User: The target is an antitoxin VbhA domain-containing protein from Eubacteriales, possibly just one domain of it: MIGISQNTKLEIAVEIMAAKIAKTSKEGYTINDEKMQQLIKERNEMYIGNEDIINKIIKEYGSEIKRDYNNI

The starting binder is this nanobody: EVKLVESGGGLVQPGGSLRLSCAASGFTSGIFRTAWYRQTPGKQRDLVADIFISGRTNYGDSVKGRFTISRDNTKNTVYLQMNSLKPEDTAVYYCTATSFDDDDEFSLEESWGQGTQVTVSS

Predicted structure:
Amino acid sequence: MIGISQNTKLEIAVEIMAAKIAKTSKEGYTINDEKMQQLIKERNEMYIGNEDIINKIIKEYGSEIKRDYNNI
Amino acid sequence: EVKLVESGGGLVQPGGSLRLSCAASGFTSGIFRTAWYRQTPGKQRDLVADIFISGRTNYGDSVKGRFTISRDNTKNTVYLQMNSLKPEDTAVYYCTATSFDDDDEFSLEESWGQGTQVTVSS
């Protein structure tokens, strides 16, 4: 067995995206803002199984989110 | 490279309790998910419980209400508290962690511990 399962990868991306949206909301952005609208579009693409978007979420938002938690 | 060391396994009577520990070291980036799986000979590994970086948890149906996964970030350790143990909980329990790959920081990789035996028998 090589690599992680696609289901585990998706679950991690779901976690990261939820955290990113929550952070963006706390920064004062709402559904009317382009920044929030883009995150929602990416979340929808993630759920459809768009691998490029899933990888983007993990790579870009995952790095940001792990710094915020600063733990295991 | 993330290293995981499980401990806490052993022999216990039905209805008893055990607490498993999974100590993590050697990580240079955060751990997104830590999970406990169990395996009996001749069967596939089953998810027992996992905990995500946010603190969100999931449990296998057969252990809900009896097992609790928790995390102590000051000790880099994830625990599995196992109560009301049944003979069917007998298995090797494995800890796994998902983090960024050491060679490609933006790819995910899974690390696995060596396993700890839990035997529930009268």
């Amino acid at each position: 067995m090589i690599g992680i399962s696609q289901n585990t990868k998706l679950e991690i991306a779901v976690e990261i995206m939820a955290a990113k949206i929550a952070k963006t909301s706390k920064e004062g952005y709402t559904i009317n803002d382009e920044k929030m609208q883009q995150l929602i579009k990416e979340r929808n693409e993630m759920y459809i199984g768009n691998e490029d978007i899933i990888n983007k979420i993990i790579k870009e938002y995952g790095s940001e989110i792990k710094r915020d938690y600063n733990n295991i | 490279e993330v290293k995981l060391v499980e401990s806490g396994g052993g022999l216990v009577q039905p209805g008893g309790s055990l607490r498993l520990s999974c100590a993590a070291s050697g990580f240079t980036s955060g751990i997104f998910r830590t999970a406990w799986y169990r395996q009996t000979p001749g069967k596939q590994r089953d998810l027992v419980a996992d905990i995500f970086i946010s603190g969100r948890t999931n449990y296998g149906d057969s252990v809900k209400g009896r097992f609790t996964i928790s995390r102590d970030n000051t000790k880099n350790t994830v625990y599995l508290q196992m109560n009301s143990l049944k003979p069917e909980d007998t298995a090797v329990y494995y800890c796994t962690a998902t983090s960024f790959d050491d060679d490609d920081e933006f790819s995910l990789e899974e690390s696995w511990g060596q396993g700890t035996q839990v035997t529930v028998s009268s």

How does it sit on the target?

Reply: Every structure and outcome here is computed, and none is measured. Numbering is sequential along each chain, with no antibody scheme.

The binder's Phe32 in CDR1 and Thr98 and Leu108 in CDR3 cover a hydrophobic surface including target Ile4, Ile12, Ile16 and Ile58. In CDR2, Phe52, Ser54 and Arg56 face the acidic patch of target Glu11 and Glu15. The binder's Phe100 and Phe106 lie along the target helix bearing Lys59, Gly62 and Lys66, while its Ile31 and nearby framework meet the target's C-terminal tail.

User: In the first trial, which binds more strongly, Phe52→Leu or the starting design?

Reply: The variant is predicted to be stronger and becomes the current lead. Phenylalanine touches target Glu11 and Glu15, while leucine keeps only Glu15. The salt bridge to target Glu11 passes from binder Arg56 to Arg33, and binder Ile53 reaches target Glu15. A smaller side chain may let its neighbours settle better around these acids.

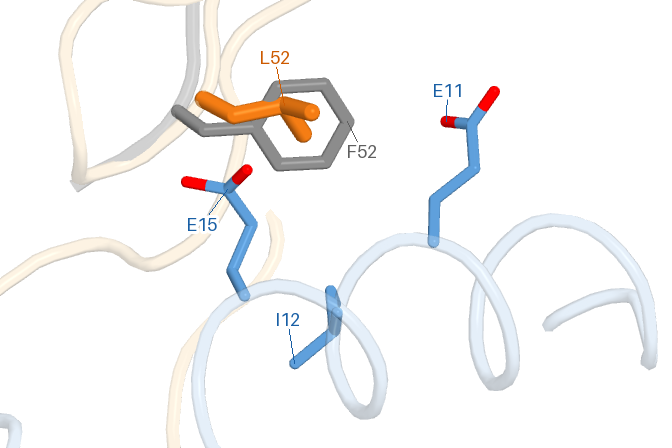
Phe52→Leu beside target Glu11, Ile12 and Glu15, with the old side chain gray, the new one orange and target residues blue. Here and below, any dashes link polar atoms that lie close in one sampled model; the text goes by what most predictions agree on, which may be fewer bonds.

User: Is Phe100→Tyr likely to hurt the interaction?

Reply: No, predicted binding stays about the same, and the edit is not kept. Both CDR3 rings rest against target Gly62, Ser63 and Lys66. Tyrosine adds hydrogen bonds to the target backbone at Ile58 and Ser63, which may only repay the cost of taking its hydroxyl out of water.

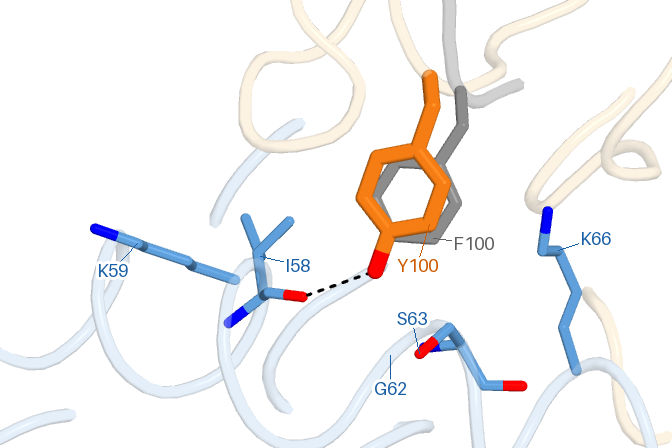
Phe100→Tyr beside target Ile58, Gly62, Ser63 and Lys66.

User: How does Ile31→Tyr/Thr98→Leu affect the favourability of binding?

Reply: It is predicted to fall sharply, so the current lead stays. Ile31 in CDR1 touches target Ile72, and Thr98 in CDR3 touches target Ile12. The variant cannot be placed reliably. Larger side chains might crowd either site, but neither edit can be singled out.

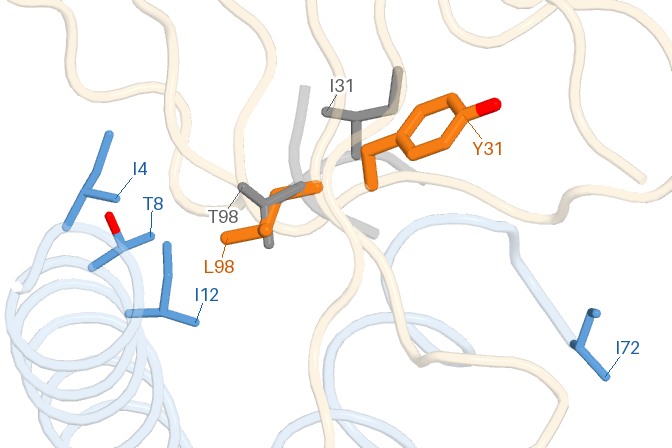
Ile31→Tyr/Thr98→Leu with target Ile4, Thr8, Ile12 and Ile72.

User: How does Ile31→Thr/Asp50→Tyr rank against the current lead?

Reply: The current lead is predicted to bind more strongly. In CDR2, Tyr50 replaces a negative charge near target Glu11 with a packing contact, which looks helpful. However, Thr31 lets go of target Ile72, and the backbones of binder Ile53 and Ser54 lose hydrogen bonds to target Asn71 and Glu15. Those losses may outweigh any relief from repulsion.

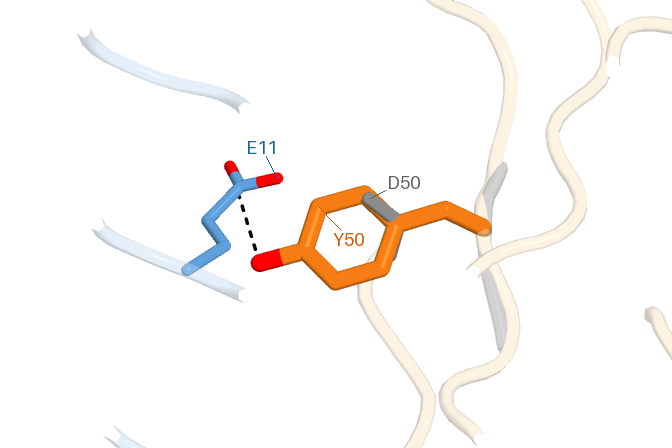
Asp50→Tyr beside target Glu11.

User: Would Leu52→Asn/Ile53→Trp harm the interaction?

Reply: Yes, the predicted harm is large. Both original CDR2 residues touch target Glu15, and Ile53 also meets target Tyr69 and Asn71. No dependable binding arrangement emerges for the variant, so contacts cannot show whether asparagine's polarity or tryptophan's bulk matters more.

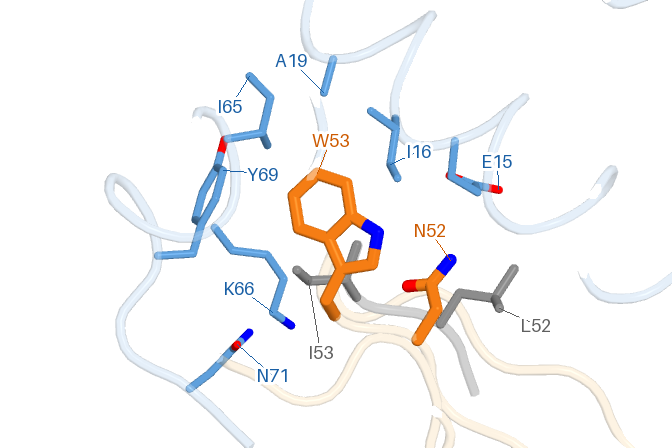
Leu52→Asn/Ile53→Trp with target Glu15, Tyr69, Asn71 and their neighbours.

User: What does Thr34→Trp/Thr98→Ile do to the favourability of binding?

Reply: It goes down in the prediction. Ile98 keeps target Ile12 and adds Ile4, but Trp34 in CDR1 finds no lasting partner, where threonine grazes target Ile72. Binder Ile31 also loses target Ile72, and binder Arg33 loses target Glu11 and Ile12. Tryptophan may distort CDR1, though its effect is not isolated.

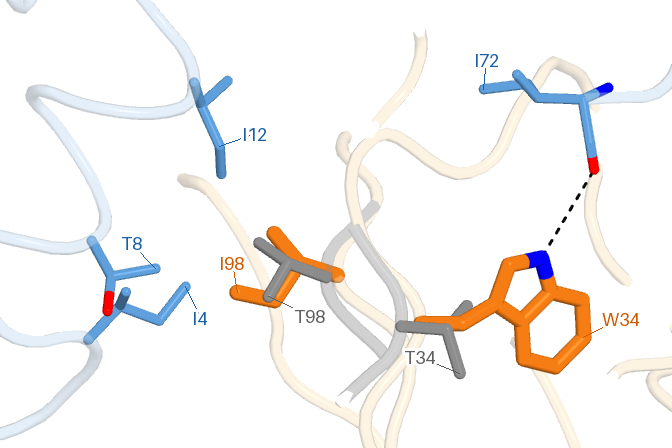
Thr34→Trp/Thr98→Ile with target Ile4, Thr8, Ile12 and Ile72.

User: Which binds more strongly, Ser29→Arg/Leu52→Ile or the current lead?

Reply: The current lead, by a wide predicted margin. Ser29 in CDR1 hydrogen-bonds to target Lys66, and Leu52 rests on target Glu15, whereas the variant's placement is uncertain. Arginine could repel that lysine, and isoleucine's branching near the backbone could disturb CDR2.

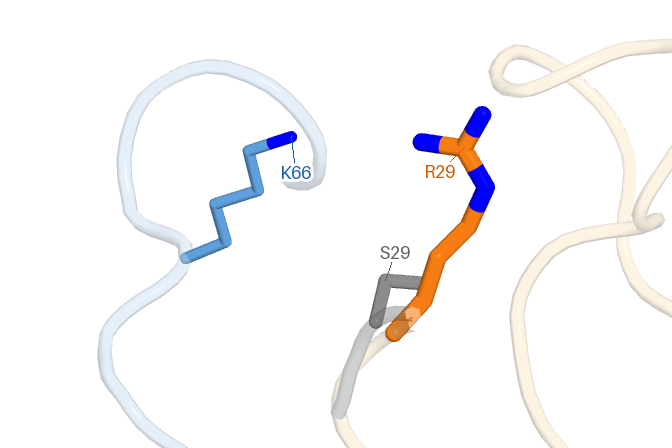
Ser29→Arg with target Lys66.

User: Is Phe106→Gly likely to weaken the interaction?

Reply: No, it is predicted to help, and it joins Leu52 in the current lead. Phenylalanine lies against target Lys59, while glycine only grazes target Ile58 and Lys59. The contacts do not explain the gain. Glycine's flexibility may let CDR3 adopt a less strained shape.

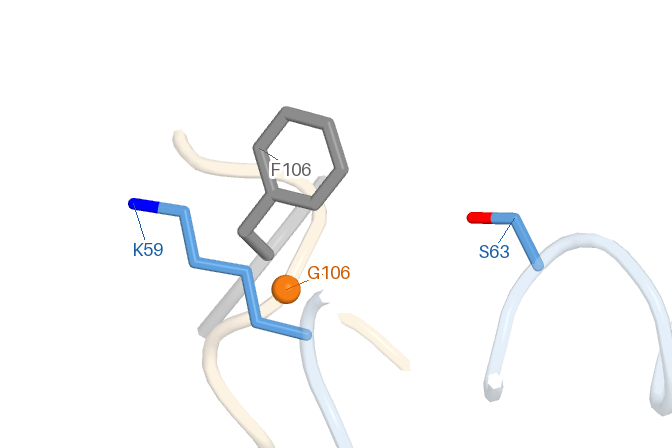
Phe106→Gly beside target Lys59 and Ser63.

User: How does the favourability of binding respond to Ile53→Arg/Phe100→Thr?

Reply: It is predicted to rise, and both edits enter the current lead. Arg53 keeps the contact with target Tyr69, and its backbone now hydrogen-bonds to target Glu15, whose charge may also suit arginine. Thr100 gives up target Ser63, keeps Gly62 and makes hydrogen bonds to Lys66.

CDR1 gains too: Phe27 touches target Asn71, and the backbones of Ser29 and Gly30 bond to target Asn70 and Lys66. Removing the ring may let this loop approach, but the credit belongs to the pair.

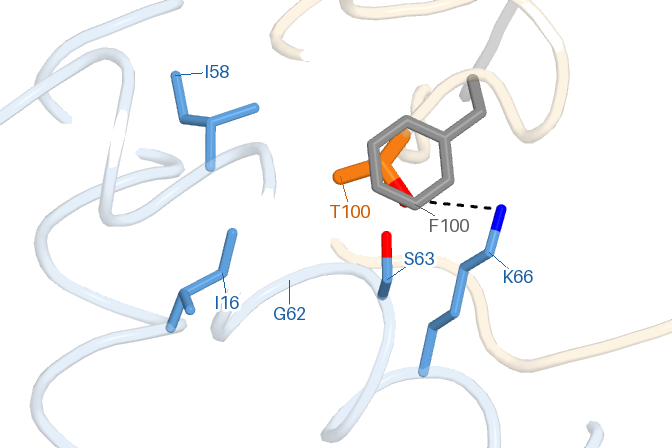
Phe100→Thr beside target Ile58, Gly62, Ser63 and Lys66.

User: How does Thr100→Phe/Gly106→Phe compare with the current lead?

Reply: The current lead is predicted to bind far more strongly. Phe100 touches target Gly62 and Lys66 without threonine's hydrogen bonds, and Phe106 turns a glancing contact into packing against target Lys59 and Ser63. Binder Glu105 gains a salt bridge to target Lys66, but binder Ser29 and Gly30 lose their backbone bonds to target Asn70, Lys66 and Tyr69. Those bonds seem to be worth more than the added contacts.

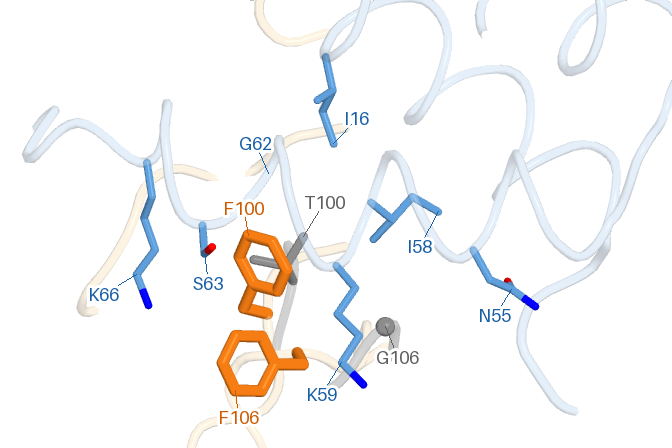
Thr100→Phe/Gly106→Phe beside target Lys59, Gly62, Ser63 and Lys66.

User: Would Thr100→Tyr alone hurt the interaction?

Reply: Yes, it is expected to. Tyrosine trades threonine's hydrogen bonds with target Lys66 for bonds to the target backbone at Ile58 and Ser63, and the same CDR1 backbone bonds disappear. This single edit supports the idea that a ring at binder position 100 hinders the seating of CDR1.

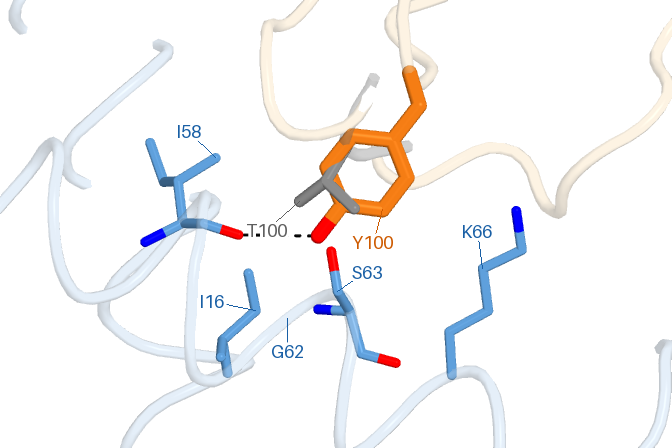
Thr100→Tyr beside target Ile58, Gly62, Ser63 and Lys66.

User: How is the favourability of binding affected by Gly30→Ala?

Reply: It drops steeply in the prediction. Glycine pairs its backbone with that of target Lys66 and Tyr69, while alanine touches target Ile65 instead. Binder Ser29 and Ile31 also lose backbone bonds to the target's tail. The loop probably needs a closeness or a bend that even a methyl group prevents.

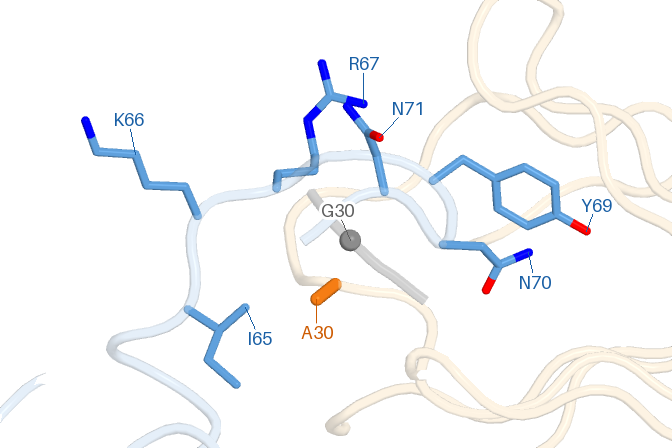
Gly30→Ala beside target Ile65, Lys66, Tyr69, Asn70 and Asn71.

User: Which is stronger, Asp102→Leu/Gly106→Ser or the current lead?

Reply: The current lead has much stronger computed binding. Asp102 in CDR3 forms salt bridges with target Lys66 and Arg67, whereas uncharged leucine holds no stable contact. Ser106 meets target Lys59 more fully than glycine does, but CDR1 loses backbone bonds to target Lys66 and Tyr69. The missing charge is a plausible cause, though losing glycine may also matter.

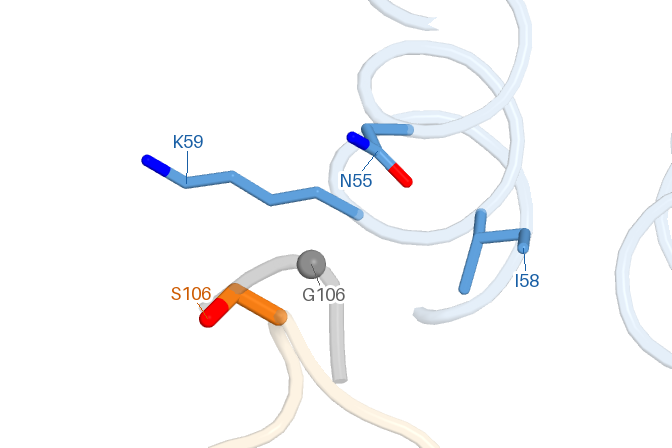
Gly106→Ser beside target Asn55, Ile58 and Lys59.

User: Is Thr98→Trp likely to damage the interaction?

Reply: Yes, severely, according to the prediction. Threonine sits against target Ile12, and with tryptophan no reliable complex emerges. Although this surface is hydrophobic, it probably lacks room for so large a side chain.

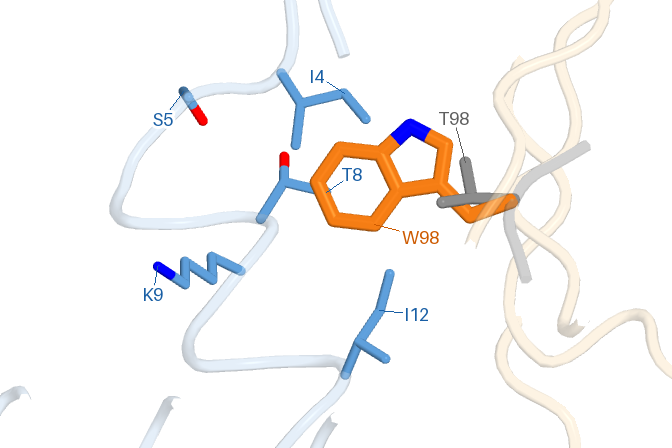
Thr98→Trp laid onto the earlier design's pose, with target Ile4, Thr8, Lys9 and Ile12.

User: What happens to the favourability of binding with Gly30→Phe?

Reply: It is predicted to fall a long way. The ring touches target Lys66 and Asn70, but glycine's backbone pairing is gone, and binder Phe27 and Ser29 lose contacts too. As with alanine, side-chain packing seems a poor substitute for the backbone fit.

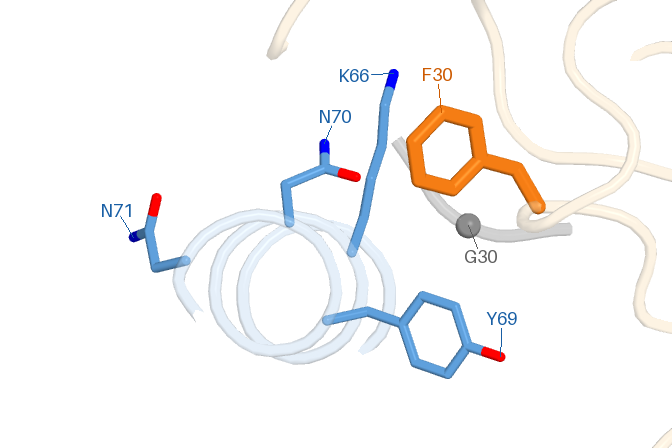
Gly30→Phe beside target Lys66, Tyr69, Asn70 and Asn71.

User: How does Leu108→Arg rank against the current lead?

Reply: The current lead is predicted to be far stronger. Leucine nestles among target Ile4, Lys9, Ile12 and Ile58, while the variant has no well-defined position on the target. Arginine would presumably bury a positive charge among hydrophobic groups and next to a lysine.

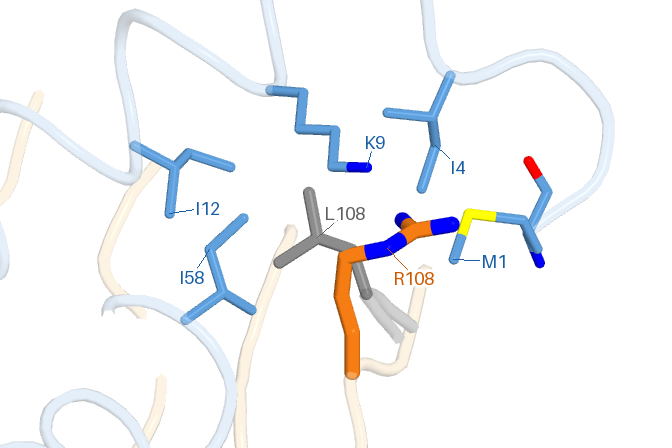
Leu108→Arg laid onto the earlier design's pose, with target Ile4, Lys9, Ile12 and Ile58.

User: Would Ser107→Arg hurt the interaction?

Reply: No, modelled binding is about the same, so the current lead stays. This CDR3 serine only brushes target Ile58, and arginine finds no consistent partner, perhaps pointing into water. Elsewhere, binder Arg53 gains target Ile65 and some contacts with target Glu15, Gly62 and Asn70 lapse, with no clear net effect.

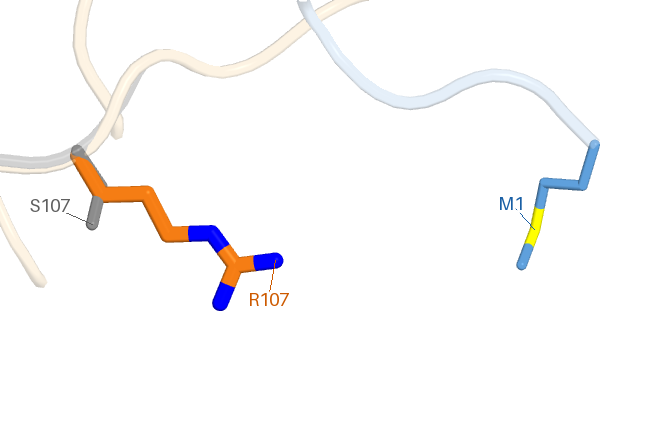
Ser107→Arg with target Met1.

User: How does Leu52→Ile/Leu108→Met change the favourability of binding?

Reply: It is predicted to drop greatly. Leu52 contacts target Glu15 and Leu108 fills the patch around target Ile12, but the variant's contacts cannot be trusted. Both replacements are hydrophobic, which suggests that shape matters at one or both sites.

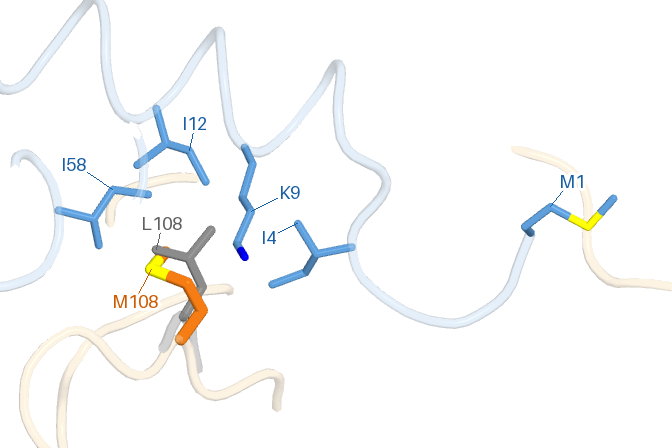
Leu108→Met with target Ile4, Lys9, Ile12 and Ile58.

User: Which design comes out best overall?

Reply: The one carrying Phe52→Leu/Ile53→Arg/Phe100→Thr/Phe106→Gly. It is predicted to bind far better than the start, with moderate confidence in its interface. Its sequence is: EVKLVESGGGLVQPGGSLRLSCAASGFTSGIFRTAWYRQTPGKQRDLVADILRSGRTNYGDSVKGRFTISRDNTKNTVYLQMNSLKPEDTAVYYCTATSTDDDDEGSLEESWGQGTQVTVSS

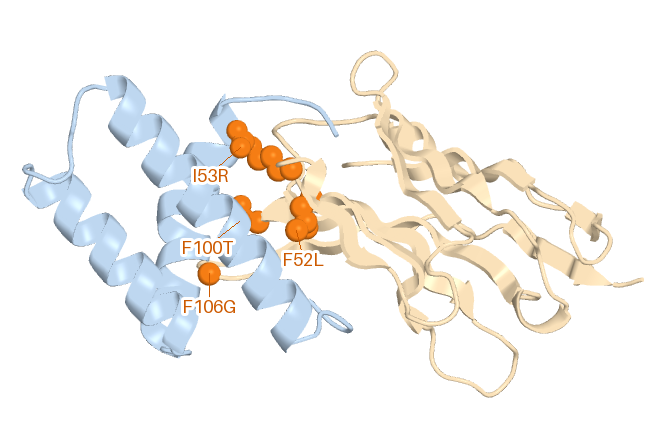
The whole final complex, with the target pale blue, the binder pale orange and side chains that differ from the start as orange spheres.

User: What does this target want from a binder?

Reply: The predictions favour a CDR1 backbone that hydrogen-bonds along the target from Lys66 to Asn71, with glycine at binder position 30 and Ile31 against target Ile72. In CDR3, they favour small, polar Thr100 and flexible Gly106, with acidic Asp102 facing target Lys66 and Arg67.

The hydrophobic surface around target Ile12 takes the binder's aromatic Phe32, compact Thr98 and aliphatic Leu108. Target Glu15 takes packing from binder Leu52 and polar bonds from Arg53, Ser54 and Arg56. Among these binder residues, Phe32, Ser54 and Arg56 are supported only by modelled contacts, and Ile31, Arg53 and Asp102 are changed only in paired edits.

The predictions argue against a side chain at binder position 30, great bulk at 98, aromatic rings at 100 and 106, and positive charge at 108. Isoleucine or asparagine at 52 is also suspect, though neither is tried alone. Added packing is disfavoured when it costs the backbone pairing of CDR1.